Interface mutations in a minibinder against a DNA primase/polymerase bifunctional N-terminal domain-containing protein

Target sequence: MSHIYPAMPARPSIPIPPDLHRVARLGWHVYPVRRGSRAACFRGAVDAATCDMDTIATWCARWPGCGWRVVTGPSGLFALDVDRPGTHAADGVAALAALVRQHGPLPPRPMTRTGGSGGAVLFFRHRGESLRGQSGCPAPGLDPHRGRQAVTIPPAIHAATGGAYTWRVPPWQVPPPPIPSWLARLLAPTDDTLPPPPRRVDSARAQGALVRALHAVCDAPAGTANTTLNARAYALGRWCGAGLLDVATARDTLLHAAARRHIPVAEARATVRSGLNAGQRNPRMPFHGH

Starting binder, 87 residues: MILKVEHIKGKLFDELLLRDEKGNLVAEIDIQEFDGKVIVLQLGLTSMEVNEKINNFIANSVDRLEKKSREEAVKEVKEFLKKEGLI

The predicted pose of the binder on its target:
Amino acid sequence: MSHIYPAMPARPSIPIPPDLHRVARLGWHVYPVRRGSRAACFRGAVDAATCDMDTIATWCARWPGCGWRVVTGPSGLFALDVDRPGTHAADGVAALAALVRQHGPLPPRPMTRTGGSGGAVLFFRHRGESLRGQSGCPAPGLDPHRGRQAVTIPPAIHAATGGAYTWRVPPWQVPPPPIPSWLARLLAPTDDTLPPPPRRVDSARAQGALVRALHAVCDAPAGTANTTLNARAYALGRWCGAGLLDVATARDTLLHAAARRHIPVAEARATVRSGLNAGQRNPRMPFHGH
Amino acid sequence: MILKVEHIKGKLFDELLLRDEKGNLVAEIDIQEFDGKVIVLQLGLTSMEVNEKINNFIANSVDRLEKKSREEAVKEVKEFLKKEGLI
């Protein structure tokens, strides 16, 4: 369903905002969103994202005062959103500081700030790396964006605070550098987080997860076997939810492991069912090649 | 080079914005308290030379700075910047 609101009649020229013009000239693919929102002004906007000035001018005239987002993949970008929600467990600046302390400094790169919230988005050049895109990678408070994922750019208004998004470090002053190697490594897919490969290769990765689950339960320290069983059931359930692992196969493997640890059958069945059901509701994301 | 410092005082964190005479941002240093510690992070930067000086200072000072108040940490960062001739 399209979320297009009638714009003012296209009578006076509404010039392209200067900063938007500048990012489009850099080849960034942008699309309009409703004022104060992440909702696109029209259906299919992510796929229609463009750096074409005539198209952007048409959109500016049709939706005066709209916000803007950049789609990272078509723009050759990776973006790291640094959230600052203010909780003691999930401050993105604190998380980033810890990573910098451990791995070394970040290079100069484009950066936006979100007025009122203190959040930031850091922009890097994507050079074909295979990267995770899940919120909380590589740490709570940090959200990676690549591929079809988009981030808000100026001009835009942050709905919750009413503050403006601004360029703190504009991309026409500092071009996006390559992603630091340590950051790319931290964001690289793992077997537990990889999307399914082609059908035959899918079986191989799911088989690896089954073997790891069996070993983890069988080798669990005394007193931890049921907790381990639940965690492995959740992990396998995510494969099942993606359609890459047969749920009966996962259940039977886990019950076999539980029997080897002498977990009572009724307890094991309840634990495995709970974990598999929860995992199926949080399926693995599609694989991005490699 | 001599930079102008703009100190933005916030309830939860401070920002030190270092700008050249044309107003272009050269460096941004965020100073906050989180989980009982002061955290200093160079978040915005455009110059490799200034970036290296600030990062080296932060790396050598982390344990000392995290034990200070936010106001004391801001003061120490400003003193470093003056010592290096950056402001």
């Amino acid at each position: 369903m399209s979320h297009i609101y009638p714009a003012m009649p296209a009578r006076p020229s509404i010039p392209i905002p200067p900063d938007l013009h500048r990012v489009a000239r850099l080849g960034w693919h942008v699309y309009p969103v409703r004022r104060g929102s992440r909702a696109a002004c029209f259906r299919g906007a992510v796929d229609a994202a463009t750096c074409d000035m005539d198209t952007i001018a048409t959109w500016c005239a049709r939706w005066p005062g709209c916000g803007w987002r950049v789609v990272t993949g078509p723009s050759g970008l990776f973006a790291l959103d640094v959230d600052r929600p203010g909780t003691h467990a999930a401050d993105g600046v604190a998380a980033l500081a810890a990573l910098v302390r451990q791995h070394g400094p970040l290079p100069p790169r484009p950066m936006t700030r979100t007025g009122g919230s203190g959040g930031a988005v850091l922009f890097f050049r994507h050079r074909g790396e295979s990267l995770r895109g899940q919120s909380g990678c590589p740490a709570p408070g940090l959200d990676p964006h690549r591929g079809r994922q988009a981030v808000t750019i100026p001009p835009a208004i942050h709905a919750a605070t009413g503050g403006a998004y601004t360029w703190r470090v504009p991309p026409w002053q500092v071009p996006p550098p390559p992603i630091p190697s340590w950051l790319a490594r931290l964001l690289a897919p793992t077997d537990d987080t990889l999307p399914p490969p082609p059908r035959r290769v899918d079986s191989a990765r799911a088989q690896g997860a089954l073997v790891r689950a069996l070993h983890a339960v069988c080798d669990a320290p005394a007193g931890t076997a049921n907790t381990t069983l639940n965690a492995r059931a959740y992990a396998l359930g995510r494969w099942c939810g993606a359609g890459l692992l047969d749920v009966a196969t996962a259940r039977d493997t886990l019950l076999h492991a539980a029997a080897r640890r002498h977990i009572p059958v009724a307890e094991a069945r309840a634990t495995v069912r709970s974990g598999l059901n929860a995992g199926q509701r949080n399926p693995r994301m599609p694989f991005h090649g490699h | 080079m001599i930079l102008k410092v703009e100190h933005i005082k916030g309830k939860l964190f401070d920002e030190l914005l270092l700008r050249d005479e044309k107003g272009n941002l050269v460096a941004e240093i965020d100073i906050q308290e989180f989980d009982g510690k002061v955290i200093v992070l160079q978040l915005g930067l455009t110059s490799m030379e200034v970036n290296e000086k600030i990062n080296n200072f932060i790396a050598n000072s982390v344990d000392r700075l995290e034990k200070k108040s936010r106001e004391e940490a801001v003061k120490e960062v400003k003193e470093f910047l003056k010592k290096e001739g950056l402001i």

The site pairs a basic patch (target R84, R113 and R168), faced by binder E15, E28 and D30, with a nonpolar surface (target V93, A94, L96, A97, V100 and M111), covered by the binder's fourth strand. Below, residues are the binder's unless marked as the target's. All structures and outcomes are model predictions, unverified by experiment.

(1) E15→M and L43→F replace a glutamate salt-bridged to target R113 and R168 and a leucine against target M111. The mutant shows much poorer predicted binding than the starting design. F43 additionally reaches target L122, but M15 only grazes the arginines and L17 leaves target R168. The lost charge pairing probably outweighs the added packing.

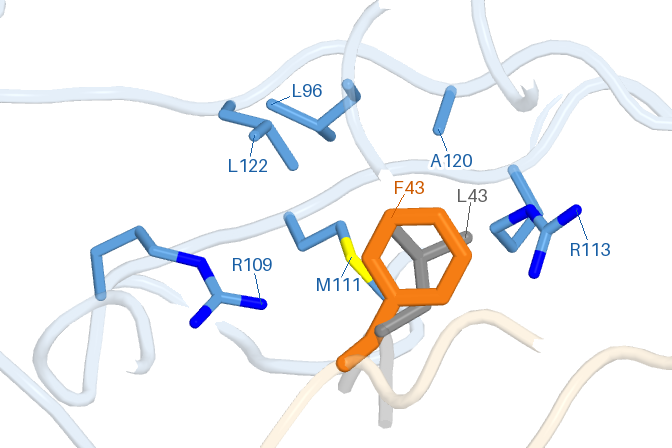
L43→F near target M111 and L122, with the old side chain gray, the new one orange and target residues blue. Here and below, any dashes link polar atoms that lie close in one sampled model; the description keeps to bonds found in a majority of the models.

(2) E15→F and L17→Y replace the same glutamate and a leucine resting on target R168. With these introduced, the computed verdict is severe impairment. F15 lies against target R113 and G118, and Y17 hydrogen-bonds to target R168, but E28 loses its bridge to that arginine. These aromatic contacts seem poor substitutes for salt bridges.

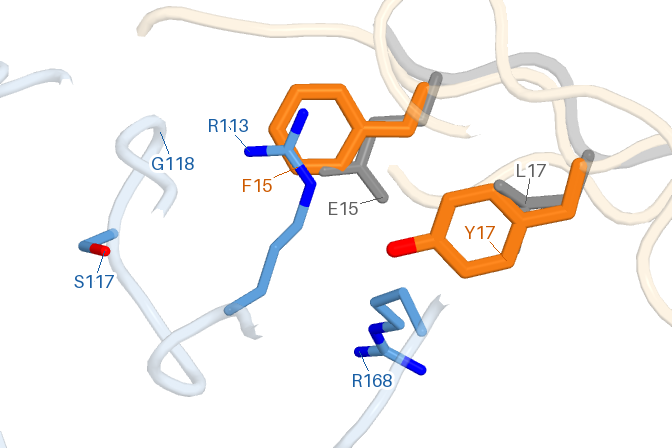
E15→F and L17→Y near target R113, G118 and R168.

(3) L17→Y and T46→L alter residues touching target R168 and V174, respectively. This mutant is predicted to bind far less tightly than the working design, still the starting sequence. No reliable binding pose emerges, so contacts cannot explain the loss.

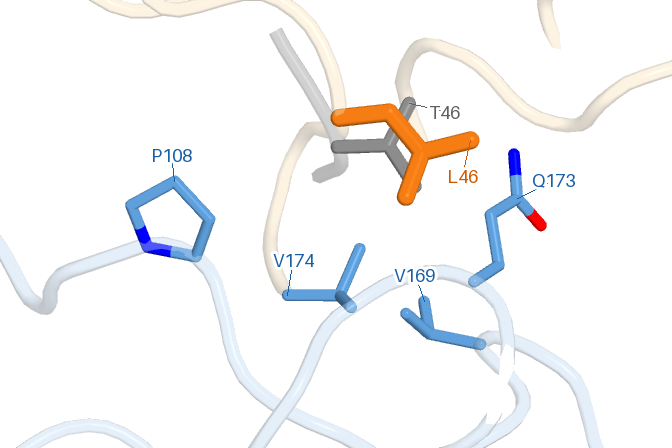
T46→L, superposed on the earlier pose, near target V169 and V174.

(4) L12→E changes a loop residue without stable target contact, while Q32→S shortens one that hydrogen-bonds to target R84 and D91 and touches target V93. The expectation is that the pair strengthens binding, and both mutations enter the working design. E12 makes no lasting contact and S32 merely brushes target R84 and V93, leaving the gain unexplained. Extra negative charge might suit the basic patch, but neither mutation is isolated.

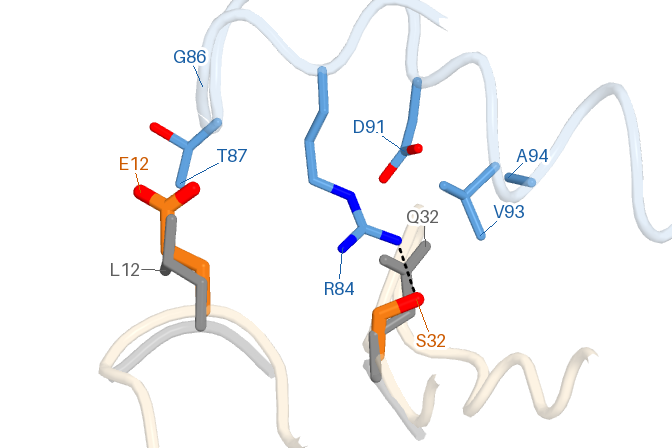
Q32→S and L12→E, shown with target R84, D91 and V93.

(5) E15→I removes the bridges to target R113 and R168, and Q42→H changes a residue grazing target R109. Once both are introduced, the modelled binder becomes much weaker. I15 scarcely reaches the arginines and H42 has no stable partner. The pose shifts: L41 leaves target V100, and L43 trades its backbone hydrogen bond to target R109 for packing. E15 may help hold the sheet in place.

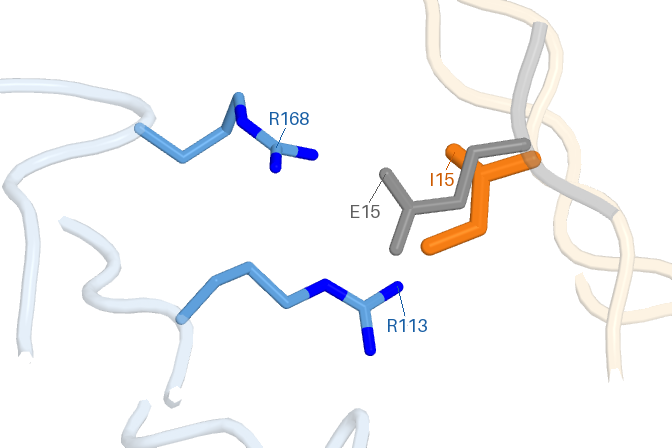
E15→I beside target R113 and R168.

(6) E28→R reverses a charge paired with target R113 and R168, and L43→K replaces the leucine on target M111. The mutant shows far poorer predicted binding. It cannot be placed with confidence, plausibly because arginine repels the basic patch and lysine is costly to bury.

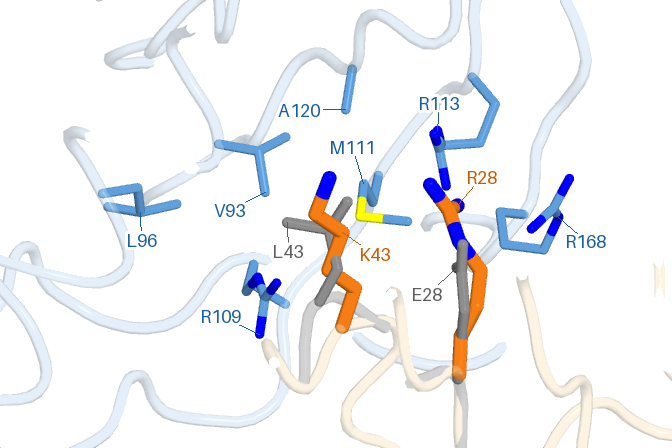
L43→K and E28→R, superposed on the earlier pose, near target M111, R113 and R168.

(7) E15→I and L43→W again replace the partner of target R113 and R168 and the leucine on target M111. The computed verdict is essentially no change, and neither is kept. I15 loses the bridges, while W43 retains the backbone hydrogen bond and reaches target V82, V93, L96, M111, A120 and L122. Comparison with mutant 5 suggests that filling this pocket offsets the loss of E15, although that mutant also differs at position 42.

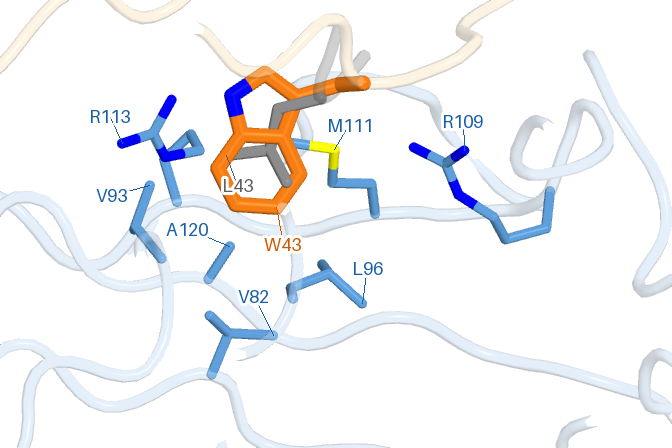
L43→W among target V82, V93, L96, M111 and A120.

(8) L43→I alters the contact with target M111, and T46→V that with target V169 and V174. This mutant is predicted to bind less tightly than the working design. I43 keeps leucine's partners, whereas V46 loses target V169. Either the different branching at 43 or the missing hydroxyl at 46 could be responsible.

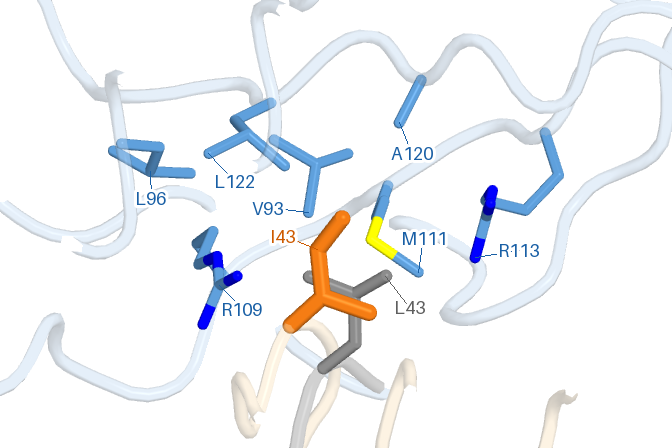
L43→I near target L96, R109 and M111.

(9) E12→D shortens a residue without stable contact, and L41→S replaces a leucine covering target V93, L96, A97 and V100. The expectation is that the pair weakens binding. D12 remains unengaged and S41 only skims target V93 and A97, probably leaving the nonpolar helix face poorly covered.

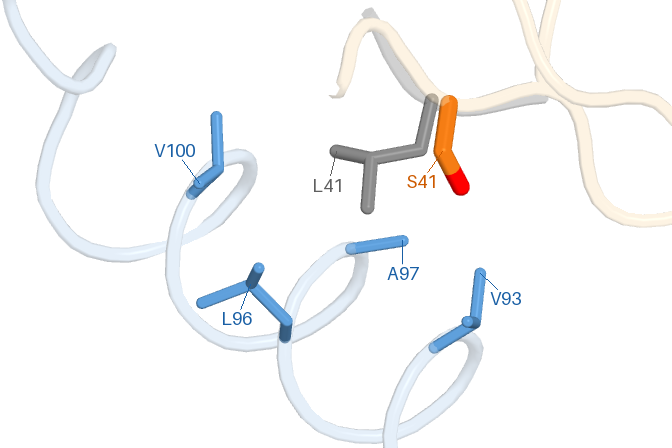
L41→S facing target V93, L96, A97 and V100.

(10) I39→V trims a side chain on target A94, and S47→E charges a loop position without a steady partner. With both in place, the modelled binder becomes weaker. V39 still meets target A94 and E47 stays free, so the contacts offer no clear explanation.

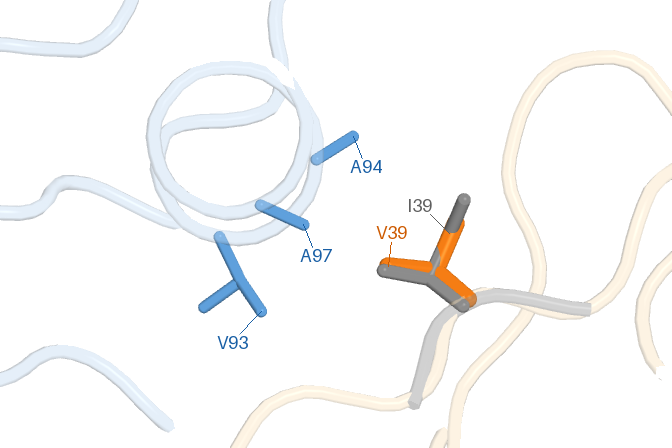
I39→V near target V93, A94 and A97.

(11) F34→K replaces a ring lying on target D91 and A94, while L41→S again removes the leucine on the target helix. The mutant shows much poorer predicted binding. K34 retains only target D91, S41 hardly reaches the helix, and D63 loses its bridge to target R101. The larger drop than in mutant 9 suggests that the ring contributes useful packing.

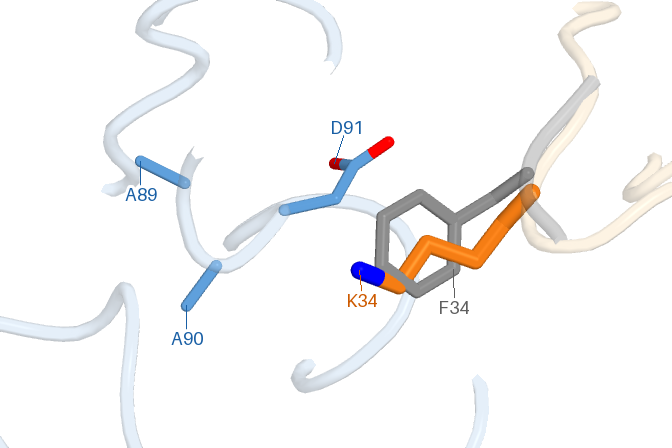
F34→K near target A89, A90 and D91, with the old binder superposed on the new pose.

(12) E15→D shortens the acid bridging target R113 and R168, and S47→L changes the unengaged loop serine. With these introduced, the computed verdict is impairment. D15 keeps the bridges and L47 brushes target P108. Aspartate's shorter reach may give poorer geometry, or leucine may be too exposed.

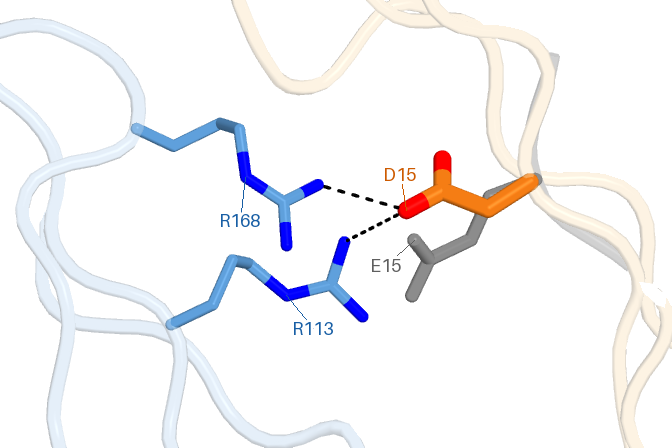
E15→D beside target R113 and R168.

(13) L41→M changes the leucine on target V93, L96, A97 and V100, and L45→I the one on target P107 and P108. This mutant is predicted to bind far more tightly, and becomes the working design. M41 keeps the same partners, I45 retains target P108, and N51 gains a hydrogen bond to the backbone of target L106. Flexible methionine may fit the helix better, and isoleucine may steady the strand; their contributions are not separated.

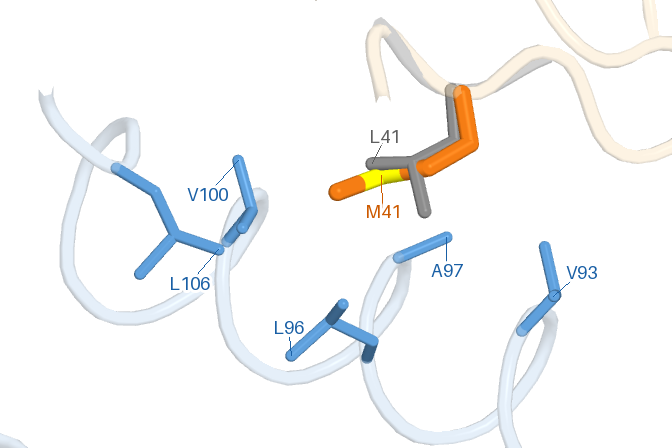
L41→M near target V93, L96, A97, V100 and L106.

(14) S32→Y enlarges a residue grazing target R84, and N55→F one resting on target P105. The expectation is that the pair weakens binding. Y32 meets target R84 and V93 and hydrogen-bonds to target R113 and the backbone of target G118, while F55 covers target V100, G104 and P105. However, F13 and D30 both lose target R84, suggesting that the new contacts displace more valuable ones.

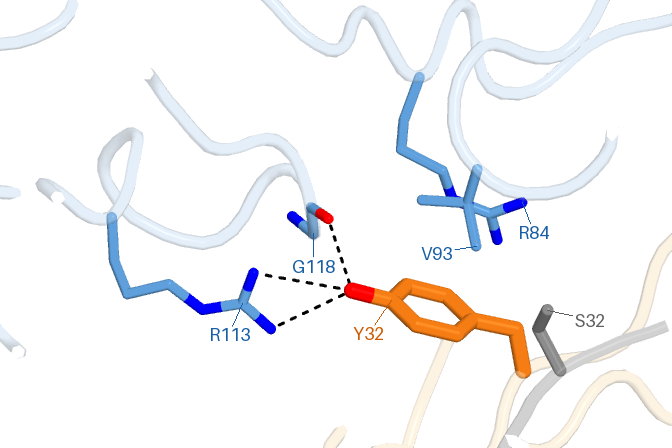
S32→Y among target R84, V93, R113 and G118.

(15) F13→H replaces a ring against target R84 and G118, and L43→I again alters the contact with target M111. Once both are introduced, the modelled binder becomes weaker. H13 loses target G118, I43 keeps its partners, and N51 loses its hydrogen bond. Isoleucine also appears in mutant 8 and may fit poorly, though histidine's smaller, more polar ring could contribute.

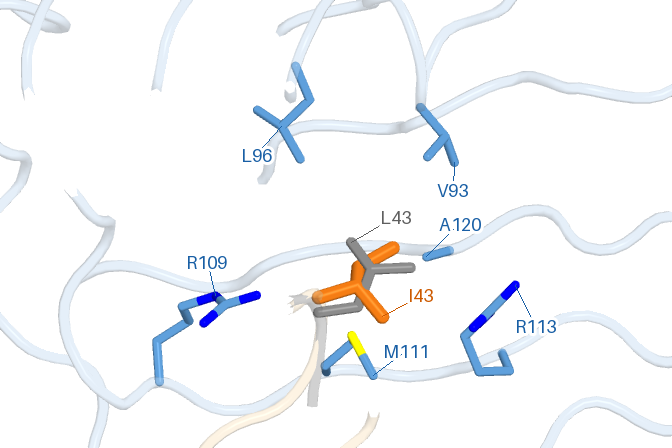
L43→I near target V93, R109 and M111.

(16) L25→E replaces a leucine on target R168, and E66→W a glutamate just reaching target R101. The mutant shows far poorer predicted binding. E25 forms a salt bridge with target R168 and W66 lies against target R101, while E28 loses its packing on target R168. The contacts hardly explain so large a drop, although crowding acids around one arginine may be unfavorable.

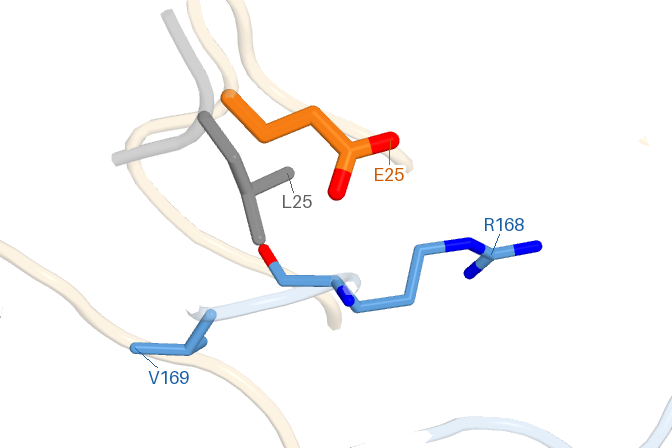
L25→E beside target R168 and V169.

The best design carries L12→E, Q32→S, L41→M and L45→I. Its interface is modelled with confidence, and its predicted binding is far better than that of the starting design.

Final sequence: MILKVEHIKGKEFDELLLRDEKGNLVAEIDISEFDGKVIVMQLGITSMEVNEKINNFIANSVDRLEKKSREEAVKEVKEFLKKEGLI

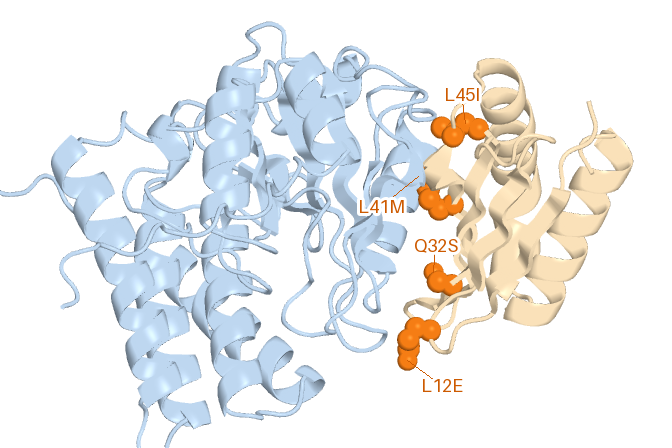
The final complex, with the target pale blue, the binder pale orange and mutated side chains as orange spheres.

The predictions favor acids at binder positions 15, 28 and 30, facing target R84, R113 and R168, with glutamate apparently preferred at 15. Beside them, they favor substantial nonpolar side chains: methionine at 41 on the target helix, together with isoleucine at 45, leucine at 43 on target M111, and phenylalanines at 13 and 34. The pocket at 43 also appears to accommodate tryptophan, and position 32 can stay small.

Because the mutations come in pairs, individual preferences remain inferences. The predictions generally disfavor neutralizing or reversing the central acids, placing serine at 41 or lysine or isoleucine at 43, and adding bulk or charge that disturbs existing contacts with the target's arginines.